User: The target is a muconolactone isomerase domain-containing protein from an Actinomycetes bacterium, possibly just one domain of it, and the binder is a nanobody.

Target: MLFHVDARIPEGVDITPLLADEVAAVAELRRIGFIEQLFRRPDGSGAYLIVESESEATAQDTLDALPFPRAGLMVMYVTAIERM

Starting nanobody: QVQLQESGGGLVQAGGSLRLSCAASGSDLIILSTDWDRQAPGKQRELVATISNDGSTNYADSVKGRFTISRDNAKNTVYLQMNSLKPEDTAVYYCNAHVVEGIYGVESYWGQGTQVTVSS

The predicted pose of the binder on its target:
Amino acid sequence: MLFHVDARIPEGVDITPLLADEVAAVAELRRIGFIEQLFRRPDGSGAYLIVESESEATAQDTLDALPFPRAGLMVMYVTAIERM
Amino acid sequence: QVQLQESGGGLVQAGGSLRLSCAASGSDLIILSTDWDRQAPGKQRELVATISNDGSTNYADSVKGRFTISRDNAKNTVYLQMNSLKPEDTAVYYCNAHVVEGIYGVESYWGQGTQVTVSS
């Protein structure tokens, strides 16, 4: 199943301490095929993802384990989508 | 901008040792991983060793047990300790750093290479 993810870094949040960990974890999720597409907002305020998972719950659990969401630096909104 | 400077290459007898260095410089430098690659004359470039942000390492089968990759984060320098060198280790050795470029971006940078020659 496919899911759209709206990932937002709240205003005033310092991401620098976890940035290397987050970028590495995201790269691994891309390599294994969980993240199909990744679009970052140019201003650095967040990203949009297309992810593939067996369920919304599994997608949310996988995303919440990332360094940024786990540390409260990022909020992720997951919505089920379909290819037309 | 990121610059990589390799050093430590040279001529050594078989069975000898060399230590290569790859010093990275640049503003706001966050390195995810660094590779050592090598290219012998007439051959394709091959991955020799990798060190990742979390300290994990990986080696080509041909160098396992003989080569050790390590990192000094304070100096932004990665080392390749090469022991028990063989003539087939003769190559130009390149470092390749994978550097964070904004949120989720990664850029790859290469050094100019250092020659290692192992004589019989």

Where is the site?

Reply: It spans a helical stretch of the target around Leu19 to Val26, plus neighboring strands and loops. Numbering runs sequentially along each chain, without an antibody scheme. All structures and outcomes here are computed, not measured.

User: What happens with isoleucine 103 to leucine, in the binder's CDR3?

Reply: Ile103 rests against the target's Ile9 and Arg40, with a backbone hydrogen bond to Arg40. The candidate is predicted to bind more tightly and becomes the parent sequence. Leucine keeps that bond and Ile9, trading side-chain packing on Arg40 for Gly46. Branching farther from the backbone may fit this hollow better.

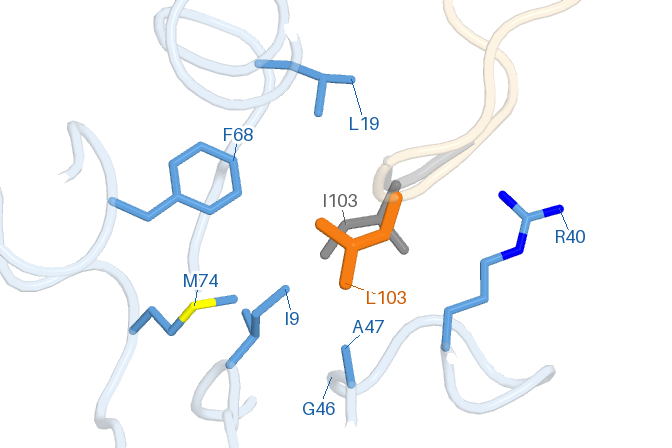
Isoleucine 103 to leucine near Ile9, Arg40 and Gly46, with the old side chain gray, the new one orange and target residues blue. Here and below, any dashes link polar atoms that lie close in one sampled model; a bond that most other predictions lack is treated as absent in the text.

User: And valine 100 to isoleucine, also in CDR3?

Reply: Val100 touches the target's Leu19 and Val23. Predicted binding is essentially unchanged, so the parent sequence stays. Isoleucine adds target Ala20, but binder Glu101 loses its salt bridge to Arg40, perhaps cancelling the gain.

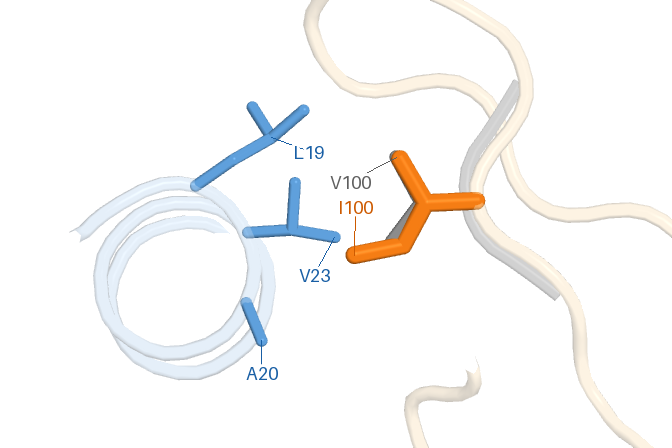
Valine 100 to isoleucine beside target Leu19, Ala20 and Val23.

User: What about leucine 103 to alanine?

Reply: Leu103 lies against the target's Ile9 and Gly46. This candidate is far less likely to bind, by the model. No reliable pose emerges; a methyl group probably leaves the hollow too empty.

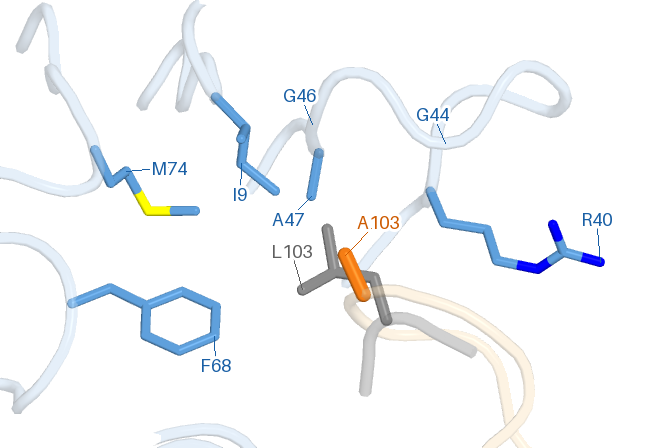
Leucine 103 to alanine near target Ile9, Arg40 and Gly46.

User: In CDR2, how does asparagine 53 to histidine fare?

Reply: Asn53 only grazes the target's Ala20 and Asp21. The replacement is computed to be favorable and joins the parent sequence. Histidine leans on Ala20 and hydrogen-bonds to Asp21, so its polar ring seems to bridge a gap that asparagine leaves.

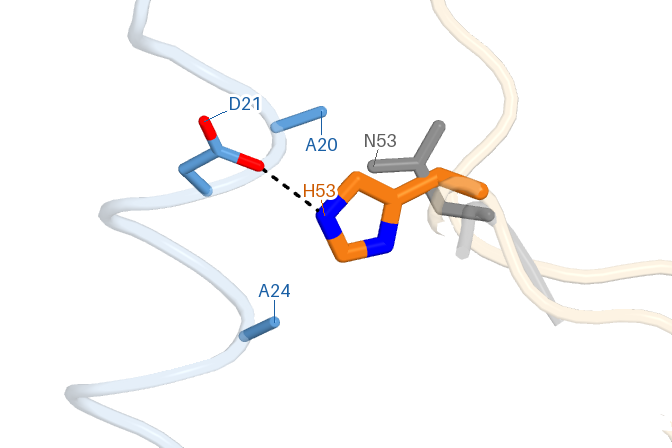
Asparagine 53 to histidine beside target Ala20 and Asp21.

User: Histidine 98 to glutamine?

Reply: His98, in CDR3, has no lasting contact with the target. Predicted binding is about the same, and the replacement is not kept. Glutamine makes no stable contact either, which likely explains the indifference.

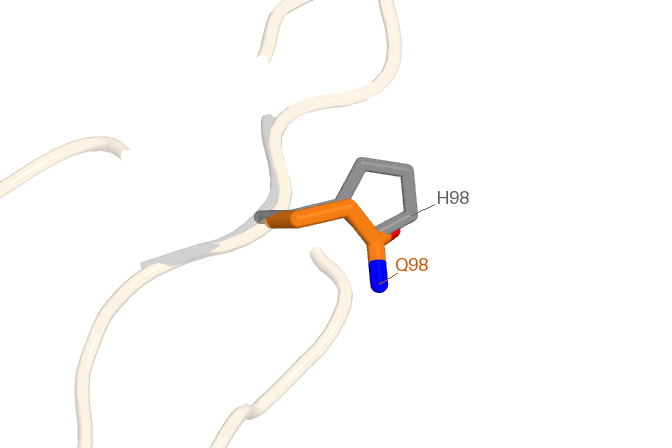
Histidine 98 to glutamine, with no target residue close enough to draw.

User: What about glutamate 101 to threonine with glycine 102 to leucine?

Reply: In CDR3, Glu101 forms a salt bridge and a backbone hydrogen bond with the target's Arg40, while Gly102 skims Leu19 and Arg40. The pair underperforms in silico. Thr101 disengages, although binder Leu102 and Leu103 now lie against Arg40. Losing the charge pair or glycine's flexibility could be responsible.

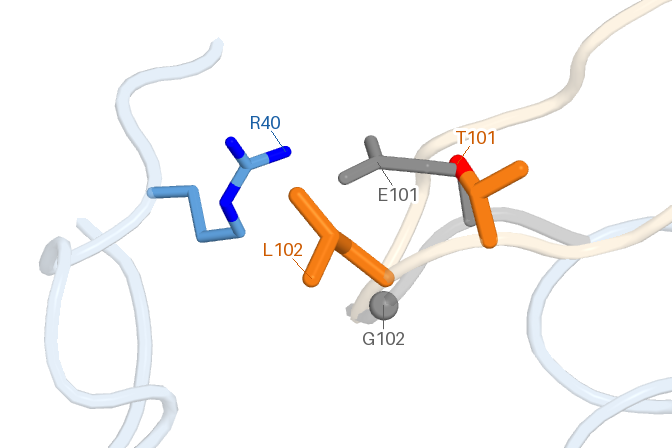
Glutamate 101 to threonine and glycine 102 to leucine near target Arg40.

User: In CDR1, aspartate 28 to glycine?

Reply: Asp28 has no steady partner on the target. Predicted binding hardly moves, and the parent sequence stands. Glycine also lacks a partner, suggesting this position lies outside the interface.

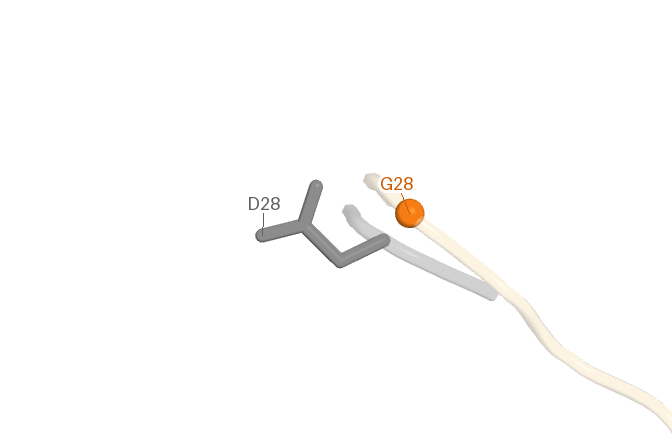
Aspartate 28 to glycine, with no target residue near enough to show.

User: How about leucine 103 to tyrosine?

Reply: Leu103 sits by the target's Ile9 and Gly46, its backbone bonded to Arg40. Predicted binding is sharply reduced, and the model finds no convincing pose. A rigid ring tipped with a hydroxyl may be too long and polar for this space.

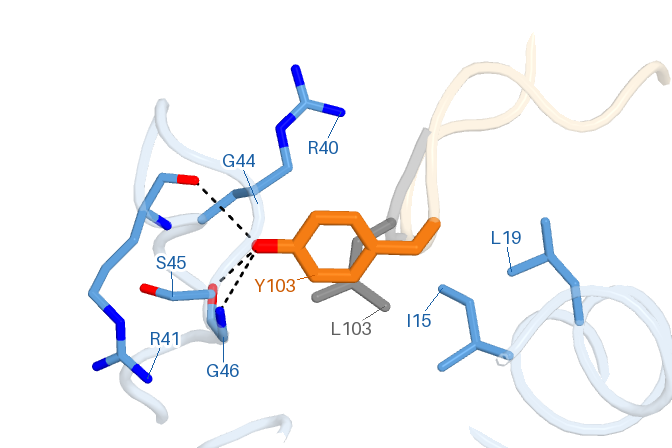
Leucine 103 to tyrosine near target Ile15, Arg40 and Gly46.

User: And leucine 103 to phenylalanine with valine 106 to isoleucine?

Reply: Leu103 has those same contacts, and Val106, also in CDR3, brushes the target's Val23. The candidate is predicted to bind more weakly. Phe103 keeps leucine's contacts and adds packing with target Ile15, Arg40, Phe68 and Met74. Ile106 meets Val23, which binder Tyr104 releases. The added contacts don't explain the decline, and neither replacement can be blamed alone.

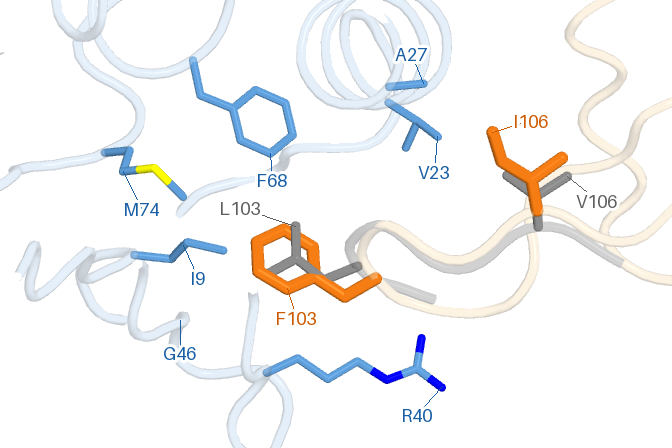
Leucine 103 to phenylalanine and valine 106 to isoleucine near target Ile9, Val23, Phe68 and Met74.

User: What does tyrosine 104 to lysine do?

Reply: Tyr104, in CDR3, hydrogen-bonds to the target's Glu22 and nestles among Glu22, Val23, Val26, Leu38 and Ala47. The replacement is computed to be highly unfavorable, leaving no trustworthy pose. Lysine could in principle pair with Glu22, but a charged, flexible chain probably suits this largely hydrophobic pocket poorly.

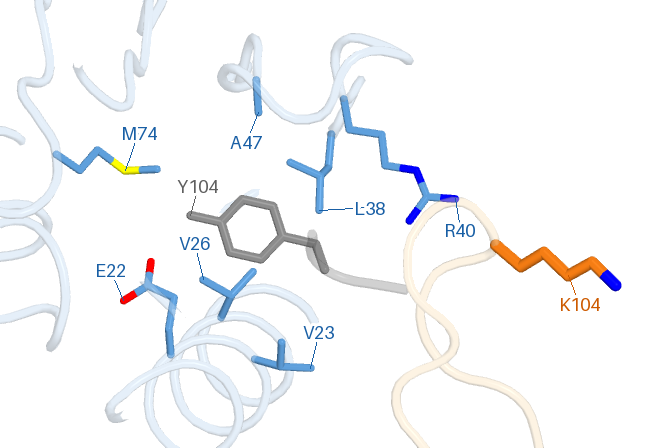
Tyrosine 104 to lysine, laid onto the parent sequence's pose, near target Glu22, Val26 and Leu38.

User: Tyrosine 104 to phenylalanine?

Reply: Tyr104 offers that pocket both a ring and a hydroxyl. Predicted binding is reduced. Phenylalanine retains most of the packing but loses target Val23 and the hydrogen bond to Glu22, which suggests the hydroxyl matters.

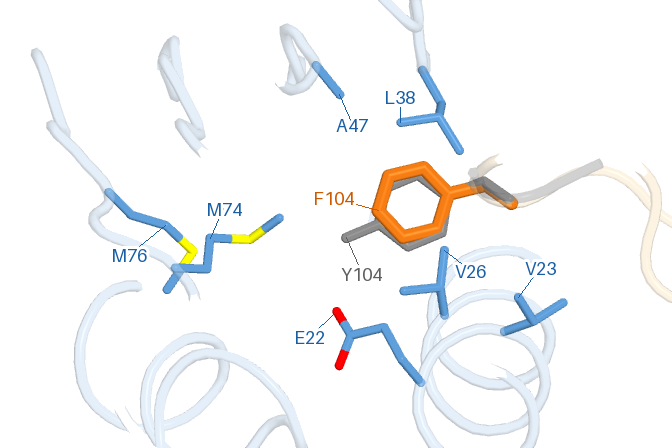
Tyrosine 104 to phenylalanine among target Glu22, Val26, Leu38 and Ala47.

User: Leucine 103 to valine?

Reply: Leu103 reaches both Ile9 and Gly46 on the target. By the model, this candidate is less likely to bind. Valine keeps Ile9 and the backbone bond to Arg40 but misses Gly46, apparently being too short.

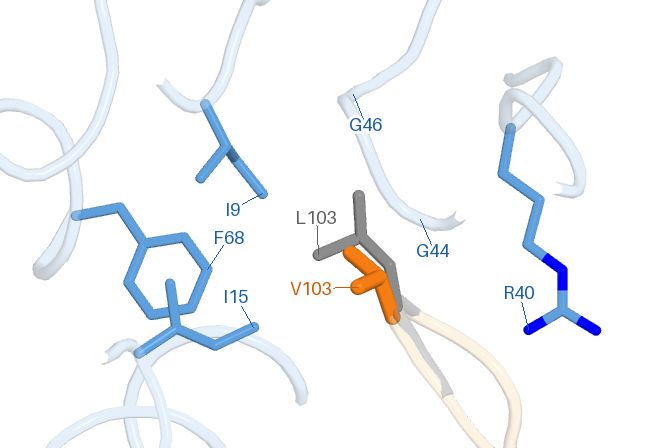
Leucine 103 to valine near target Ile9, Arg40 and Gly46.

User: What about valine 100 to isoleucine with glycine 105 to leucine?

Reply: Val100 touches the target's Leu19 and Val23, while Gly105, in CDR3, scarcely meets Val23 and Arg40. The pair outperforms in silico, and both enter the parent sequence. Ile100 adds Ala20, and Leu105 lies against Arg40. Binder Ile30 and Leu32 lose Ala20, and Glu101 loses its backbone bond to Arg40. Since Ile100 alone is neutral in an earlier parent sequence, leucine covering arginine's aliphatic stem may be the gain, though Leu105 is not tested alone.

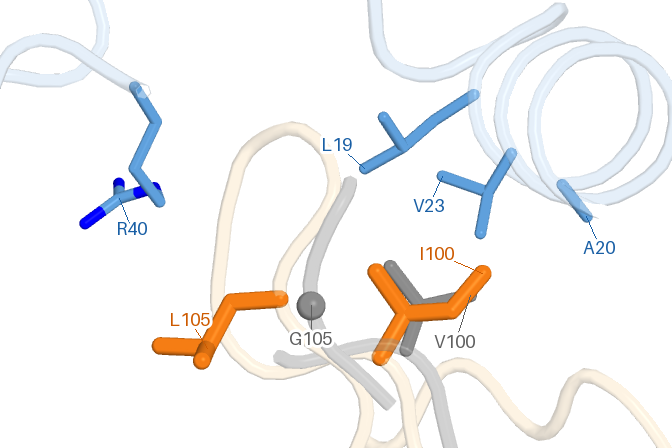
Valine 100 to isoleucine and glycine 105 to leucine near target Leu19, Ala20, Val23 and Arg40.

User: Leucine 32 to serine with tyrosine 104 to tryptophan?

Reply: Leu32, in CDR1, covers the target's Val23 and Ala24, and Tyr104 occupies its pocket, bonded to Glu22. This candidate is predicted to bind much more weakly. Ser32 makes no lasting contact, and binder His53 stops packing against Asp21. Trp104 adds target Val23 and Met74 but lacks the Glu22 bond. Either replacement could be costly.

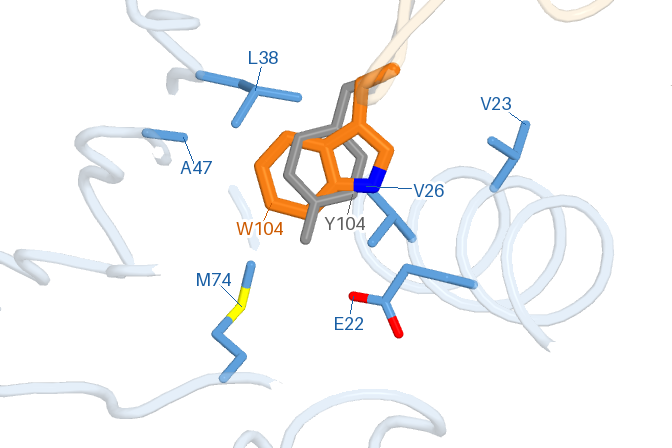
Tyrosine 104 to tryptophan among target Glu22, Val23, Leu38 and Met74.

User: Valine 106 to proline?

Reply: Val106 only brushes the target's Val23. Predicted binding is greatly reduced, with no dependable pose. So light a contact cannot explain that; proline may distort the CDR3 backbone.

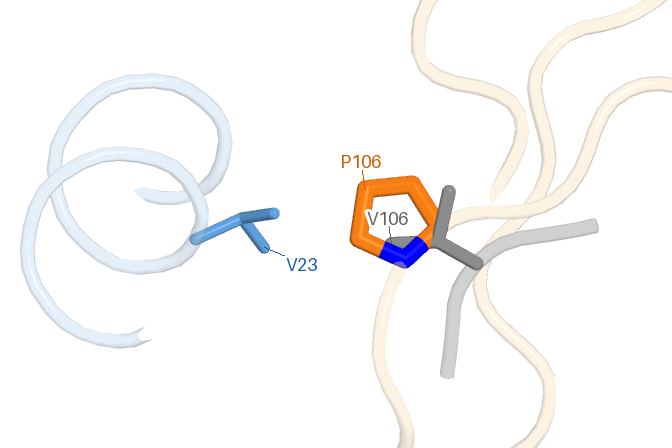
Valine 106 to proline near target Val23.

User: And tyrosine 104 to tryptophan with valine 106 to leucine?

Reply: Tyr104 bonds to the target's Glu22, while Val106 skims Val23. The candidate underperforms badly in silico. Both new side chains meet Val23, and Trp104 also reaches Arg40 but loses Ala47 and the Glu22 bond. Tryptophan is common to two poor candidates, hinting at a misfit without isolating it.

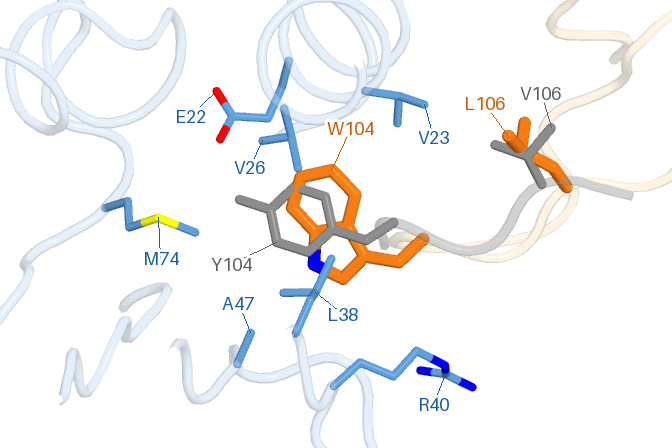
Tyrosine 104 to tryptophan and valine 106 to leucine near target Glu22, Val23 and Arg40.

User: Glycine 102 to asparagine?

Reply: Gly102 lightly touches the target's Arg40. The replacement is computed to be unfavorable. Asn102 settles against Arg40 while binder Leu105 loses it, and binder Tyr104 gains target Val23. A side chain here may crowd the loop or restrict its turn.

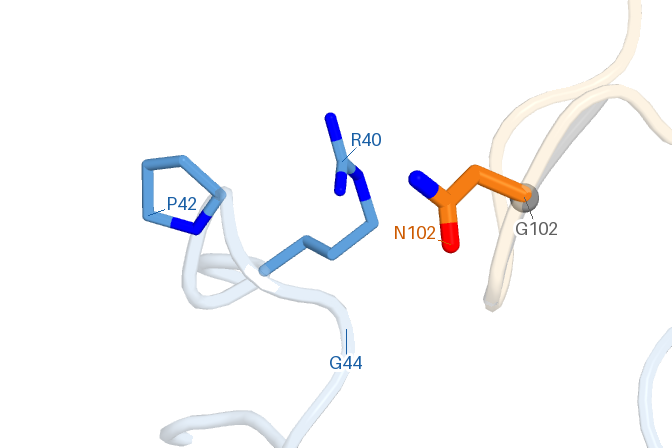
Glycine 102 to asparagine near target Arg40, Pro42 and Gly44.

User: Tyrosine 104 to leucine?

Reply: Tyr104 spans the target's Glu22, Val26, Leu38 and Ala47. The model makes this candidate far less likely to bind. Leucine holds only Val26 and Leu38, so hydrophobicity without the ring's reach and the hydroxyl seems insufficient.

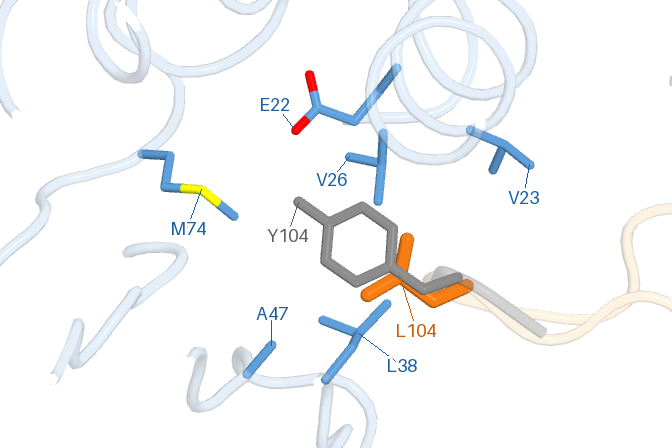
Tyrosine 104 to leucine among target Glu22, Val26, Leu38 and Ala47.

User: Which design is best overall?

Reply: The one combining asparagine 53 to histidine, valine 100 to isoleucine, isoleucine 103 to leucine and glycine 105 to leucine. It is predicted to bind much more tightly than the starting nanobody, with a confidently modelled interface.

Its sequence: QVQLQESGGGLVQAGGSLRLSCAASGSDLIILSTDWDRQAPGKQRELVATISHDGSTNYADSVKGRFTISRDNAKNTVYLQMNSLKPEDTAVYYCNAHVIEGLYLVESYWGQGTQVTVSS

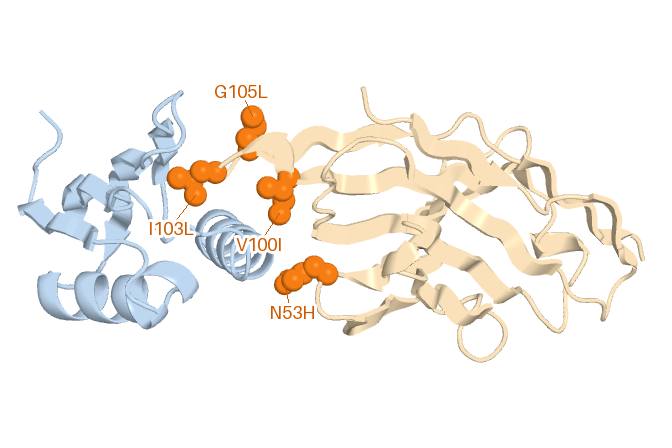
The whole final complex, with the target pale blue, the binder pale orange and side chains that differ from the start as orange spheres.

User: What does this target want from a binder?

Reply: The predictions favor tyrosine at binder position 104, its ring against the target's Val26, Leu38 and Ala47 and its hydroxyl bonded to Glu22. At 103 they favor leucine, which in the final design meets target Ile9, Gly44, Gly46 and Phe68 and holds Arg40 through its backbone.

Around that core, they favor histidine at 53 to hydrogen-bond with the target's Asp21, and aliphatic side chains elsewhere: Leu32 and Ile100 over the target's Leu19 to Ala24 stretch, and Leu105 against Arg40. Support for those aliphatic choices rests largely on paired replacements.

They disfavor smaller or aromatic residues at 103, every tested substitute at 104, proline at 106 and, more tentatively, replacing Gly102. The replacements tested at 28 and 98 make little difference. Extra contacts alone are a poor guide, as shape and hydrogen bonding appear to count for more.